# Shaping a nanobody against a PadR domain protein

Our target was a Desulfosarcina protein containing a PadR transcription regulator N-terminal domain: MNRNSVGPAMSQKIFSMNLEVETVSLYLLCCAVADTGAAITRTTLQDKWNGSRASLERELRRLEEKNILCRDDAEAEGYPVYQMVGEKRWR

Our starting binder was this nanobody: QVQLQESGGGLVQPGGSLRLSCAASGDTSSIRIGGWYRQSPGKQRELVATILIGSGIDHVYSVKGRFTISRENAKNAWYLQMNSLKPEDTGVYYCHAFNRRGVESWGQGTQVTVSS

Co-folded model of the target and the binder:
Amino acid sequence: MNRNSVGPAMSQKIFSMNLEVETVSLYLLCCAVADTGAAITRTTLQDKWNGSRASLERELRRLEEKNILCRDDAEAEGYPVYQMVGEKRWR
Amino acid sequence: QVQLQESGGGLVQPGGSLRLSCAASGDTSSIRIGGWYRQSPGKQRELVATILIGSGIDHVYSVKGRFTISRENAKNAWYLQMNSLKPEDTGVYYCHAFNRRGVESWGQGTQVTVSS
């Protein structure tokens, strides 16, 4: 059975948006999680994130503010699931 | 500051392999993201592969399955293994780094030519 594309591939635009290194790092980690087929959640990100929990929360908000991530209607363990947004819609 | 130097480029026949090296010096403990870009004449520089440098396990991405980025833990270097090379892979390959403060560093470039 063929897989449908579920979200955008990693975008080189991330490097040209004058973002801080932590913001770029979280985006790339989200790409890695998505490439495994796992949902992007705080849980799936936390054990791979090399900063504090507070920094993870801050960088998630920054990616949402840029419309690079968005929250899905679905939840995992009571927490939002994130989706990667196509680069044409990044702010 | 971080300084980057590429090596390993050259002329190779289609189907061949090359291993590019990026040696980093200076404030290398601050590097968080390493990478490789390439540029063909008349085209924009494009990402080839990237590596997130994390505690314990590095996370890697490569745009093409024929290319693999890796890092040696004991050295301030990362590598691009290029297999099954094609003429369209011809270009100048640049290594790239982001440090903890968001400062980019670029190497001078190494030429890769895939030609019969």

Let me orient you, numbering each chain sequentially rather than by an antibody scheme. The target site included helical residues such as Gln12, Phe15, Val21, Val24, Ser25 and Leu28, with Met10, Asn18, Leu19 and Asn50 in loops. Every structure and binding outcome I describe was computed, not measured.

## The binding loops

The first candidate, Arg101Ser in CDR3, had essentially no effect on predicted binding. Neither it nor the starting design could be placed reliably on the target, and the start remained our baseline, the best design so far.

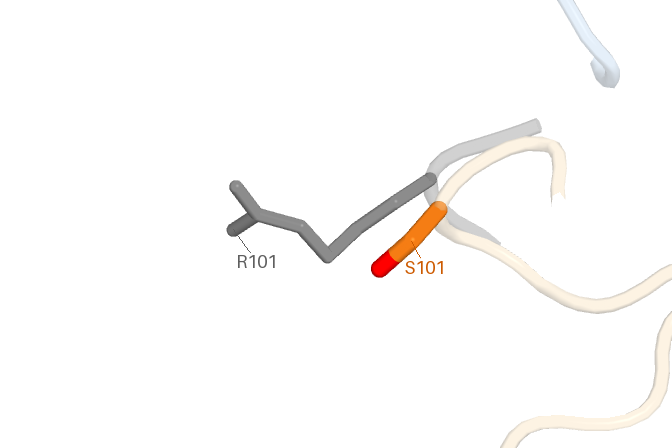
Arg101Ser, with no target residue near enough to draw; close-ups show old side chains in gray, new ones in orange and target residues in blue. Dashes in these pictures mark polar contacts in a single prediction; the text follows the consensus of the predictions, so the two can differ.

For predicted binding, Arg101Lys was about neutral. Keeping the positive charge did no more than removing it, and the pose stayed uncertain.

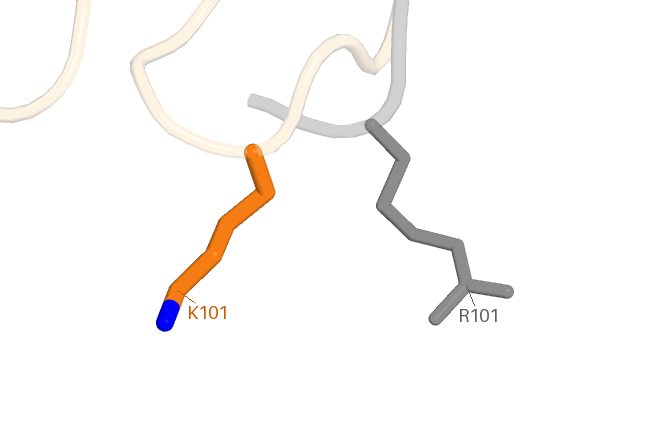
Arg101Lys, with no target residue near enough to draw.

Arg32Leu/Ile53Met/Glu104Asp against the baseline: the predicted advantage went to the baseline. All three loops changed, and without a trustworthy pose I could not assign the loss to any one.

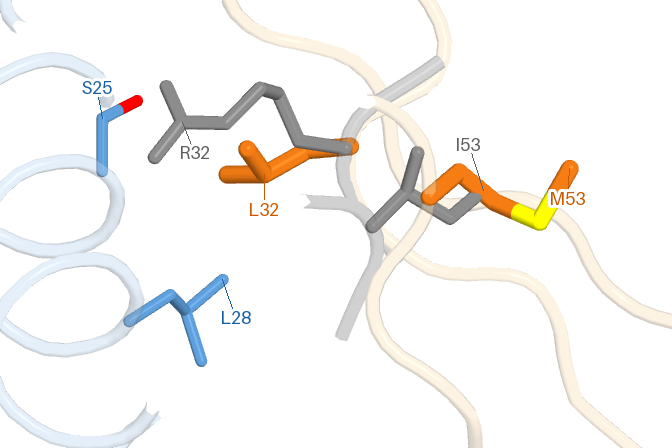
Arg32Leu/Ile53Met near target Ser25 and Leu28, with the old binder laid onto the new pose.

With Leu52Lys in CDR2, predicted association was disfavored. A charged side chain replaced a hydrophobic one, but there were no dependable contacts to interpret.

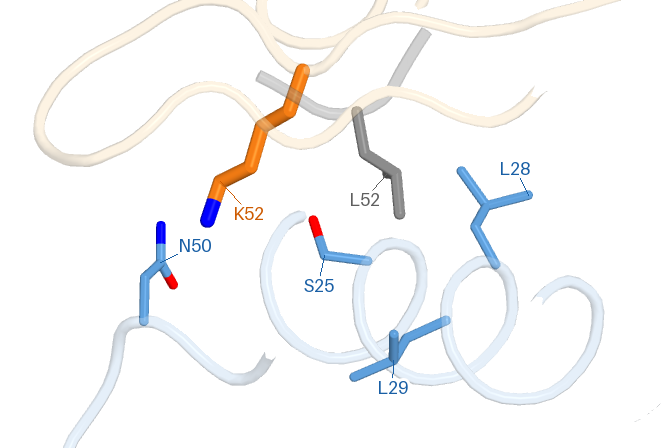
Leu52Lys with target Ser25, Leu28, Leu29 and Asn50.

Next came Asp58Ile in CDR2, predicted to bind far more strongly. The nanobody now had a confident pose, yet Ile58 made no lasting contact with the target, so its contacts did not explain the gain. Perhaps losing the charge, or gaining a β-branched residue, settled the neighboring binder residues. This became the baseline.

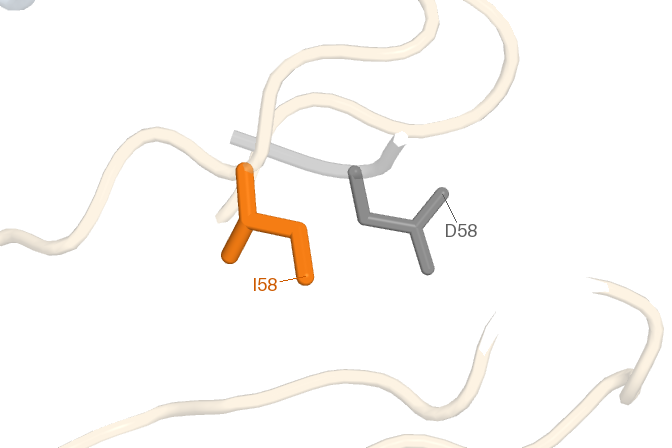
Asp58Ile, with no target residue near enough to draw.

## CDR2 and the target surface around Leu28

Ser55Ile weakened predicted binding. Both side chains only grazed target Lys48 and Asn50, so the added hydrophobic bulk apparently found little to bury against. The pose shifted and binder Thr50 met target Leu28, but that was not enough.

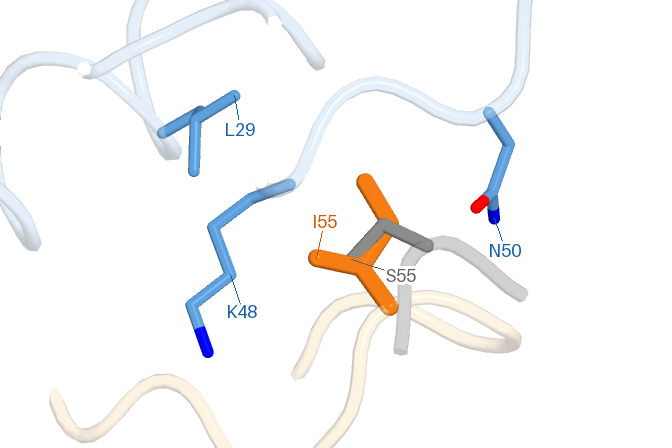
Ser55Ile with target Leu29, Lys48 and Asn50.

For predicted binding, Arg32Glu/Leu52Pro/His59Phe was severely detrimental. Position 32 stayed against target Val21, but Pro52 lost leucine's packing on Ser25 and Leu29. Binder His59 had hydrogen-bonded to the target's Leu28 backbone and touched Leu28, Cys31 and Ala32; phenylalanine, whose ring cannot form that bond, simply lay against Leu28 and Leu29. In the shifted pose, binder Ile33 also left target Val24 and Leu28. Any of these losses could have mattered.

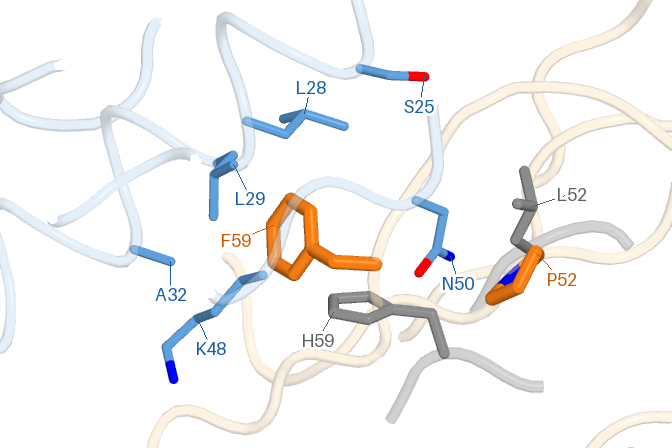
Leu52Pro/His59Phe near target Ser25, Leu28, Leu29 and Ala32, with the old binder laid onto the new pose.

## CDR3 beside target Phe15 and Val21

Phe98Gly against the baseline: a large predicted advantage to the baseline. The binder's ring had rested on target Phe15, and without it no reliable pose remained. That suggested an aromatic anchor, although glycine may also have loosened the loop.

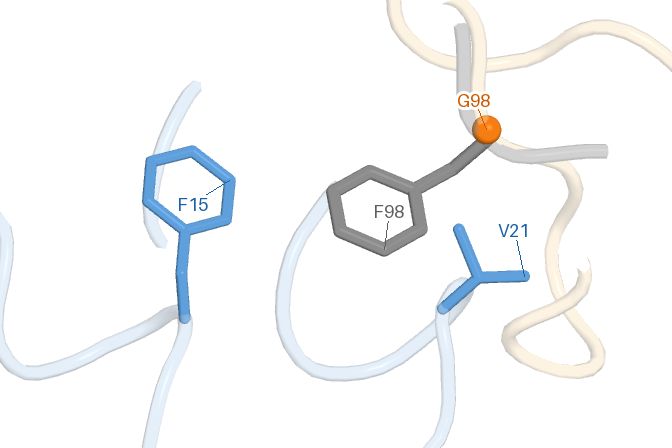
Phe98Gly near target Phe15 and Val21, with the variant laid onto the earlier pose.

With Asn99Asp, predicted association was roughly on par with the baseline. Amide and acid alike only brushed target Val21, which may be why the charge was tolerated. The pose moved, trading contacts elsewhere, and the substitution was not kept.

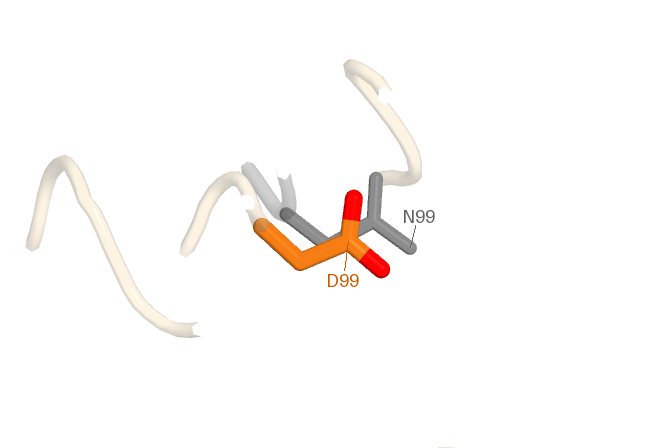
Asn99Asp, with no target residue near enough to draw.

## CDR2 beside target Ser25 and Asn50

Then came Ser55Gln, predicted to bind far more weakly. Glutamine packed against target Asn50, which serine had hardly reached, while binder Ile57 lost its contact with target Lys48. The longer side chain may have disturbed its neighbors.

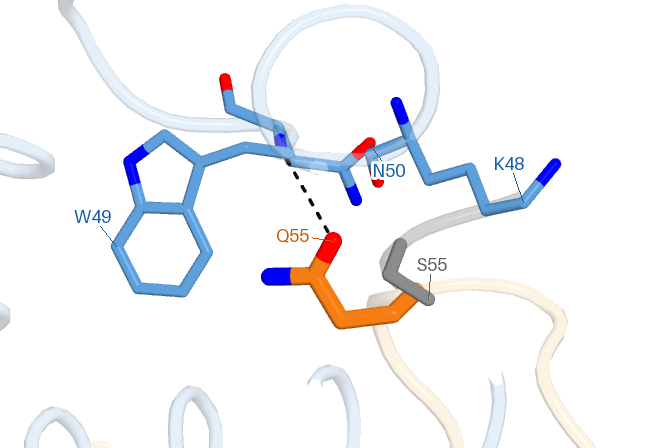
Ser55Gln with target Lys48, Trp49 and Asn50.

Leu52Lys, now on the Ile58 background, greatly weakened predicted binding. Lysine exchanged leucine's packing on target Ser25 and Leu29 for a salt bridge to Glu22. As the pose shifted, CDR3 gained contacts, but binder Ile57, His59 and Tyr61 lost theirs with target Lys48, Ala32 and Met10, respectively. A salt bridge pays a price for shedding water, and this one apparently could not replace the lost packing.

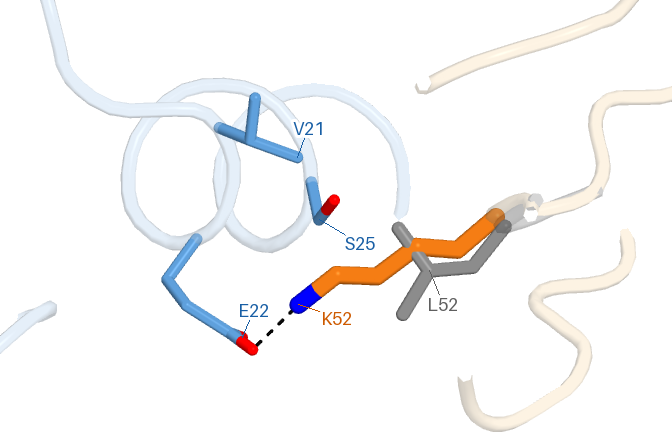
Leu52Lys near target Val21, Glu22 and Ser25, with the old binder laid onto the new pose.

## Across the face, from target Phe15 to Asn50

For predicted binding, Ser55Ile/Phe98Tyr/Glu104Asn was beneficial, and it became the baseline. Tyr98 kept the ring on target Phe15, added packing on Val21 and Val24, and hydrogen-bonded to the Leu19 backbone, something phenylalanine's side chain cannot do. Asn104 bonded to the target's Phe15 backbone, where glutamate had held no steady contact, and Ile55 settled against Asn50.

The pose shifted too, bringing binder Tyr37 and the Arg45 backbone to target Gln12, and binder Thr50 to target Leu28. The new hydrogen bonds offered a plausible explanation, but no single substitution could take the credit. Remember that Ser55Ile alone had been unfavorable.

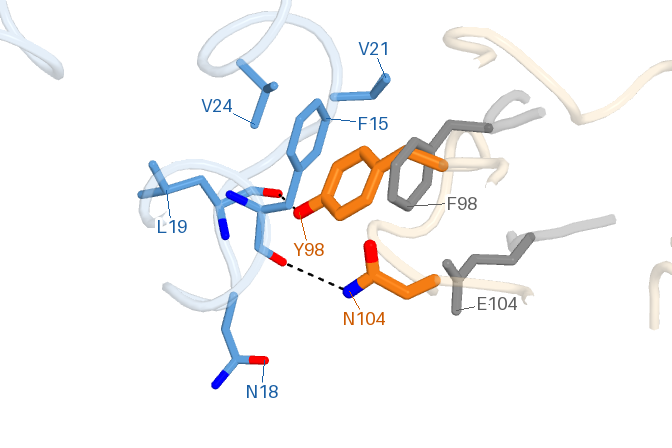
Phe98Tyr/Glu104Asn with target Phe15, Leu19, Val21 and Val24.

Ile33Leu/Leu52Val/Ile55Leu against this baseline: the predicted advantage lay heavily with the baseline. Leu33 kept target Leu28 but lost Phe15 and Val24. The shorter Val52 lost target Leu28 and scarcely reached Ser25. Leu55 found target Trp49 and made a backbone hydrogen bond to Asn50, without rescuing the candidate. All three side chains stayed hydrophobic, so shape and reach probably mattered.

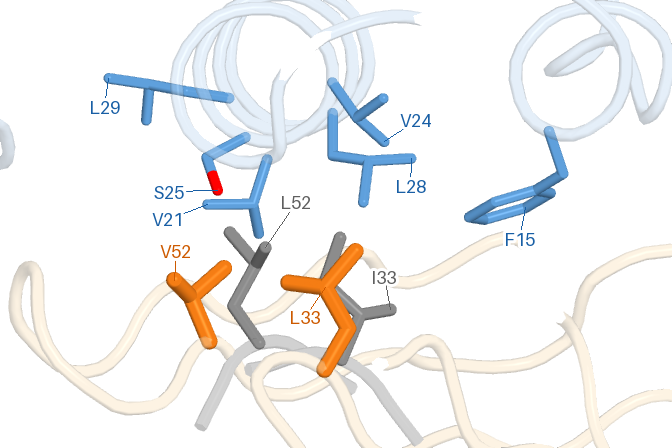
Ile33Leu/Leu52Val with target Phe15, Val24, Ser25 and Leu28.

With Arg32Asp/Leu52Val/Tyr98Gly, predicted association was strongly disfavored, and the binder could no longer be placed with confidence. The old side chains had covered target Phe15, Val21, Val24, Ser25 and Leu28. The result echoed the earlier glycine at 98, though the other substitutions may have contributed.

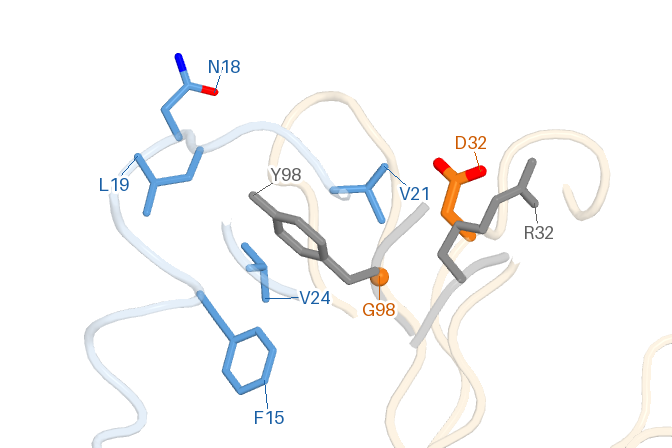
Arg32Asp/Tyr98Gly with target Phe15, Leu19, Val21 and Val24.

Next was Ile55Ser/Tyr98Phe/Asn104Gln, predicted to bind far more weakly. Phe98 retained target Phe15 and Val24 but lost Val21 and the bond to Leu19. Gln104, one carbon longer than asparagine, leaned on target Phe15 instead of bonding to its backbone. Ser55 only skimmed target Asn50, and binder Thr50 and Leu52 came off target Leu28. This fitted a role for the hydrogen bonds without isolating it.

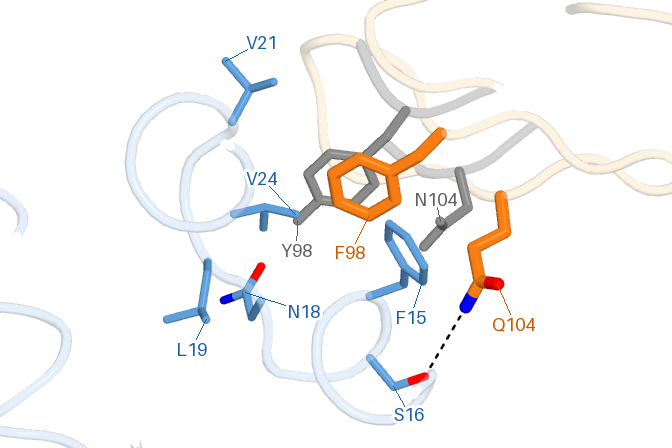
Tyr98Phe/Asn104Gln with target Phe15, Leu19, Val21 and Val24.

## CDR3 and the target loop around Leu19

Gly102Arg left predicted binding about unchanged. Glycine had hardly met target Leu19, whereas arginine lay along Asn18, Leu19 and Glu20, forming a salt bridge with the last. Meanwhile binder Thr50 lost target Leu28. That loss, and the cost of ordering a flexible side chain, may have cancelled the gains. Gly102 stayed.

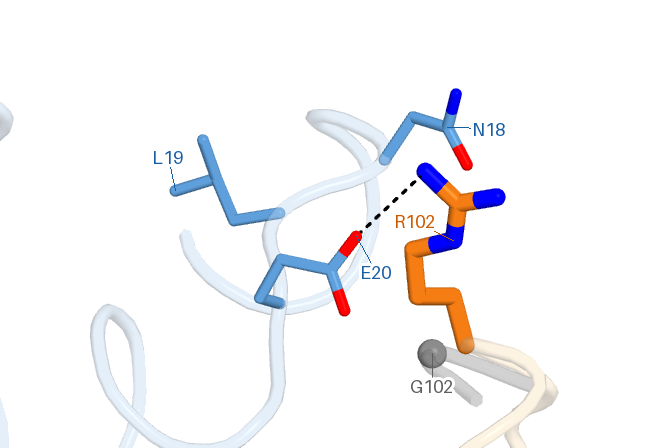
Gly102Arg with target Asn18, Leu19 and Glu20.

For predicted binding, Ile55Ser/Tyr98Trp/Asn104Val was highly detrimental. Trp98 held only target Phe15, while Ser55 and Val104 made no persistent contact. The pose moved, and binder Tyr37 and Arg45 let go of target Gln12. Tryptophan lacks tyrosine's hydroxyl and valine lacks asparagine's amide, so missing polar groups were again a possible cause.

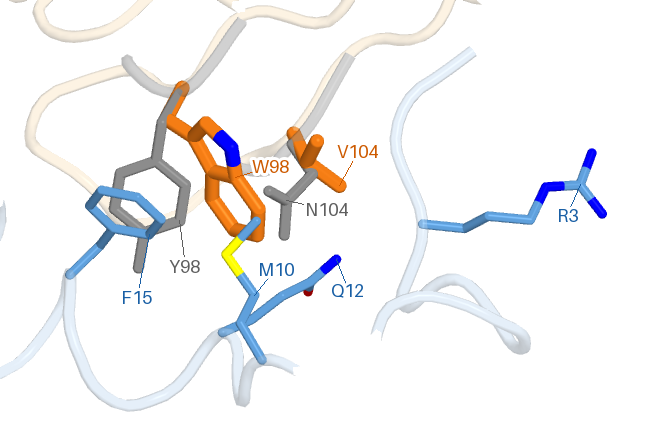
Tyr98Trp/Asn104Val near target Met10, Gln12 and Phe15, with the old binder laid onto the new pose.

Gly102Tyr against the baseline: a wide predicted advantage to the baseline. Tyrosine added packing on target Asn18 and Leu19, so the contacts alone did not explain the loss. Since arginine had been tolerated and the pose shifted here, a rigid ring may have been harder to accommodate than a flexible chain.

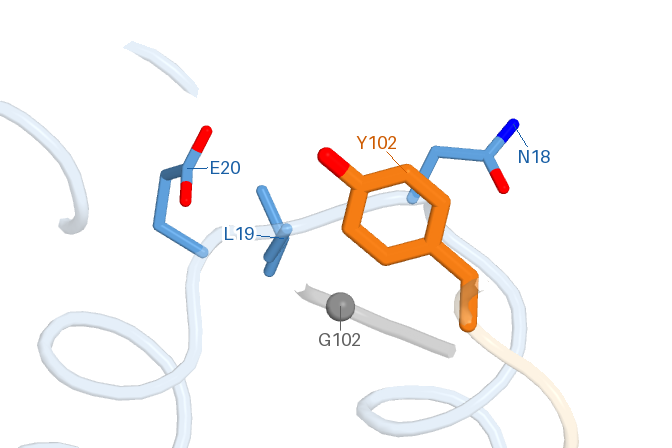
Gly102Tyr with target Asn18, Leu19 and Glu20.

## The interface as a whole

The best design carried Ser55Ile/Asp58Ile/Phe98Tyr/Glu104Asn. It had a confidently modelled interface and was predicted to bind far better than the start.

Its sequence was: QVQLQESGGGLVQPGGSLRLSCAASGDTSSIRIGGWYRQSPGKQRELVATILIGIGIIHVYSVKGRFTISRENAKNAWYLQMNSLKPEDTGVYYCHAYNRRGVNSWGQGTQVTVSS

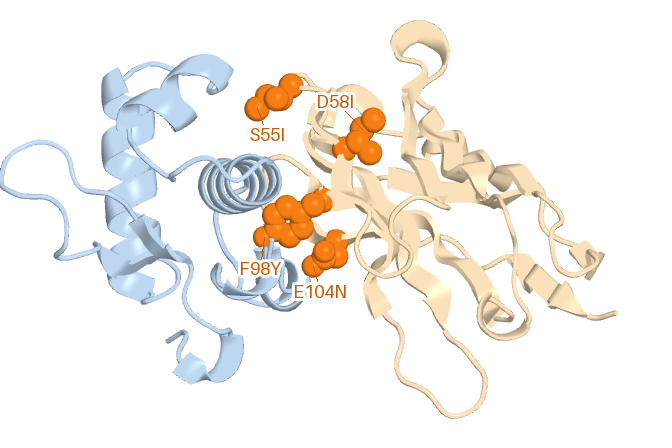
The final complex, with the target pale blue, the binder pale orange and side chains that differ from the start as orange spheres.

So what did this target want? The predictions favored closely fitted hydrophobic side chains: binder Ile33 on target Phe15, Val24 and Leu28, and binder Leu52 on Ser25 and Leu28. They favored an aromatic ring at 98, best as tyrosine alongside Asn104 and Ile55, with Tyr98 and Asn104 hydrogen-bonding to the target backbone. Around these, binder His59 covered target Met10, Cys31 and Ala32, and framework residues engaged Met10 and Gln12. Isoleucine was much preferred to aspartate at 58, apparently for indirect reasons.

The predictions argued against glycine at 98, lysine at 52, tyrosine at 102, and isoleucine or glutamine introduced alone at 55. Above all, they favored preserving the central packing and backbone hydrogen bonds over adding salt bridges or bulk at the edges.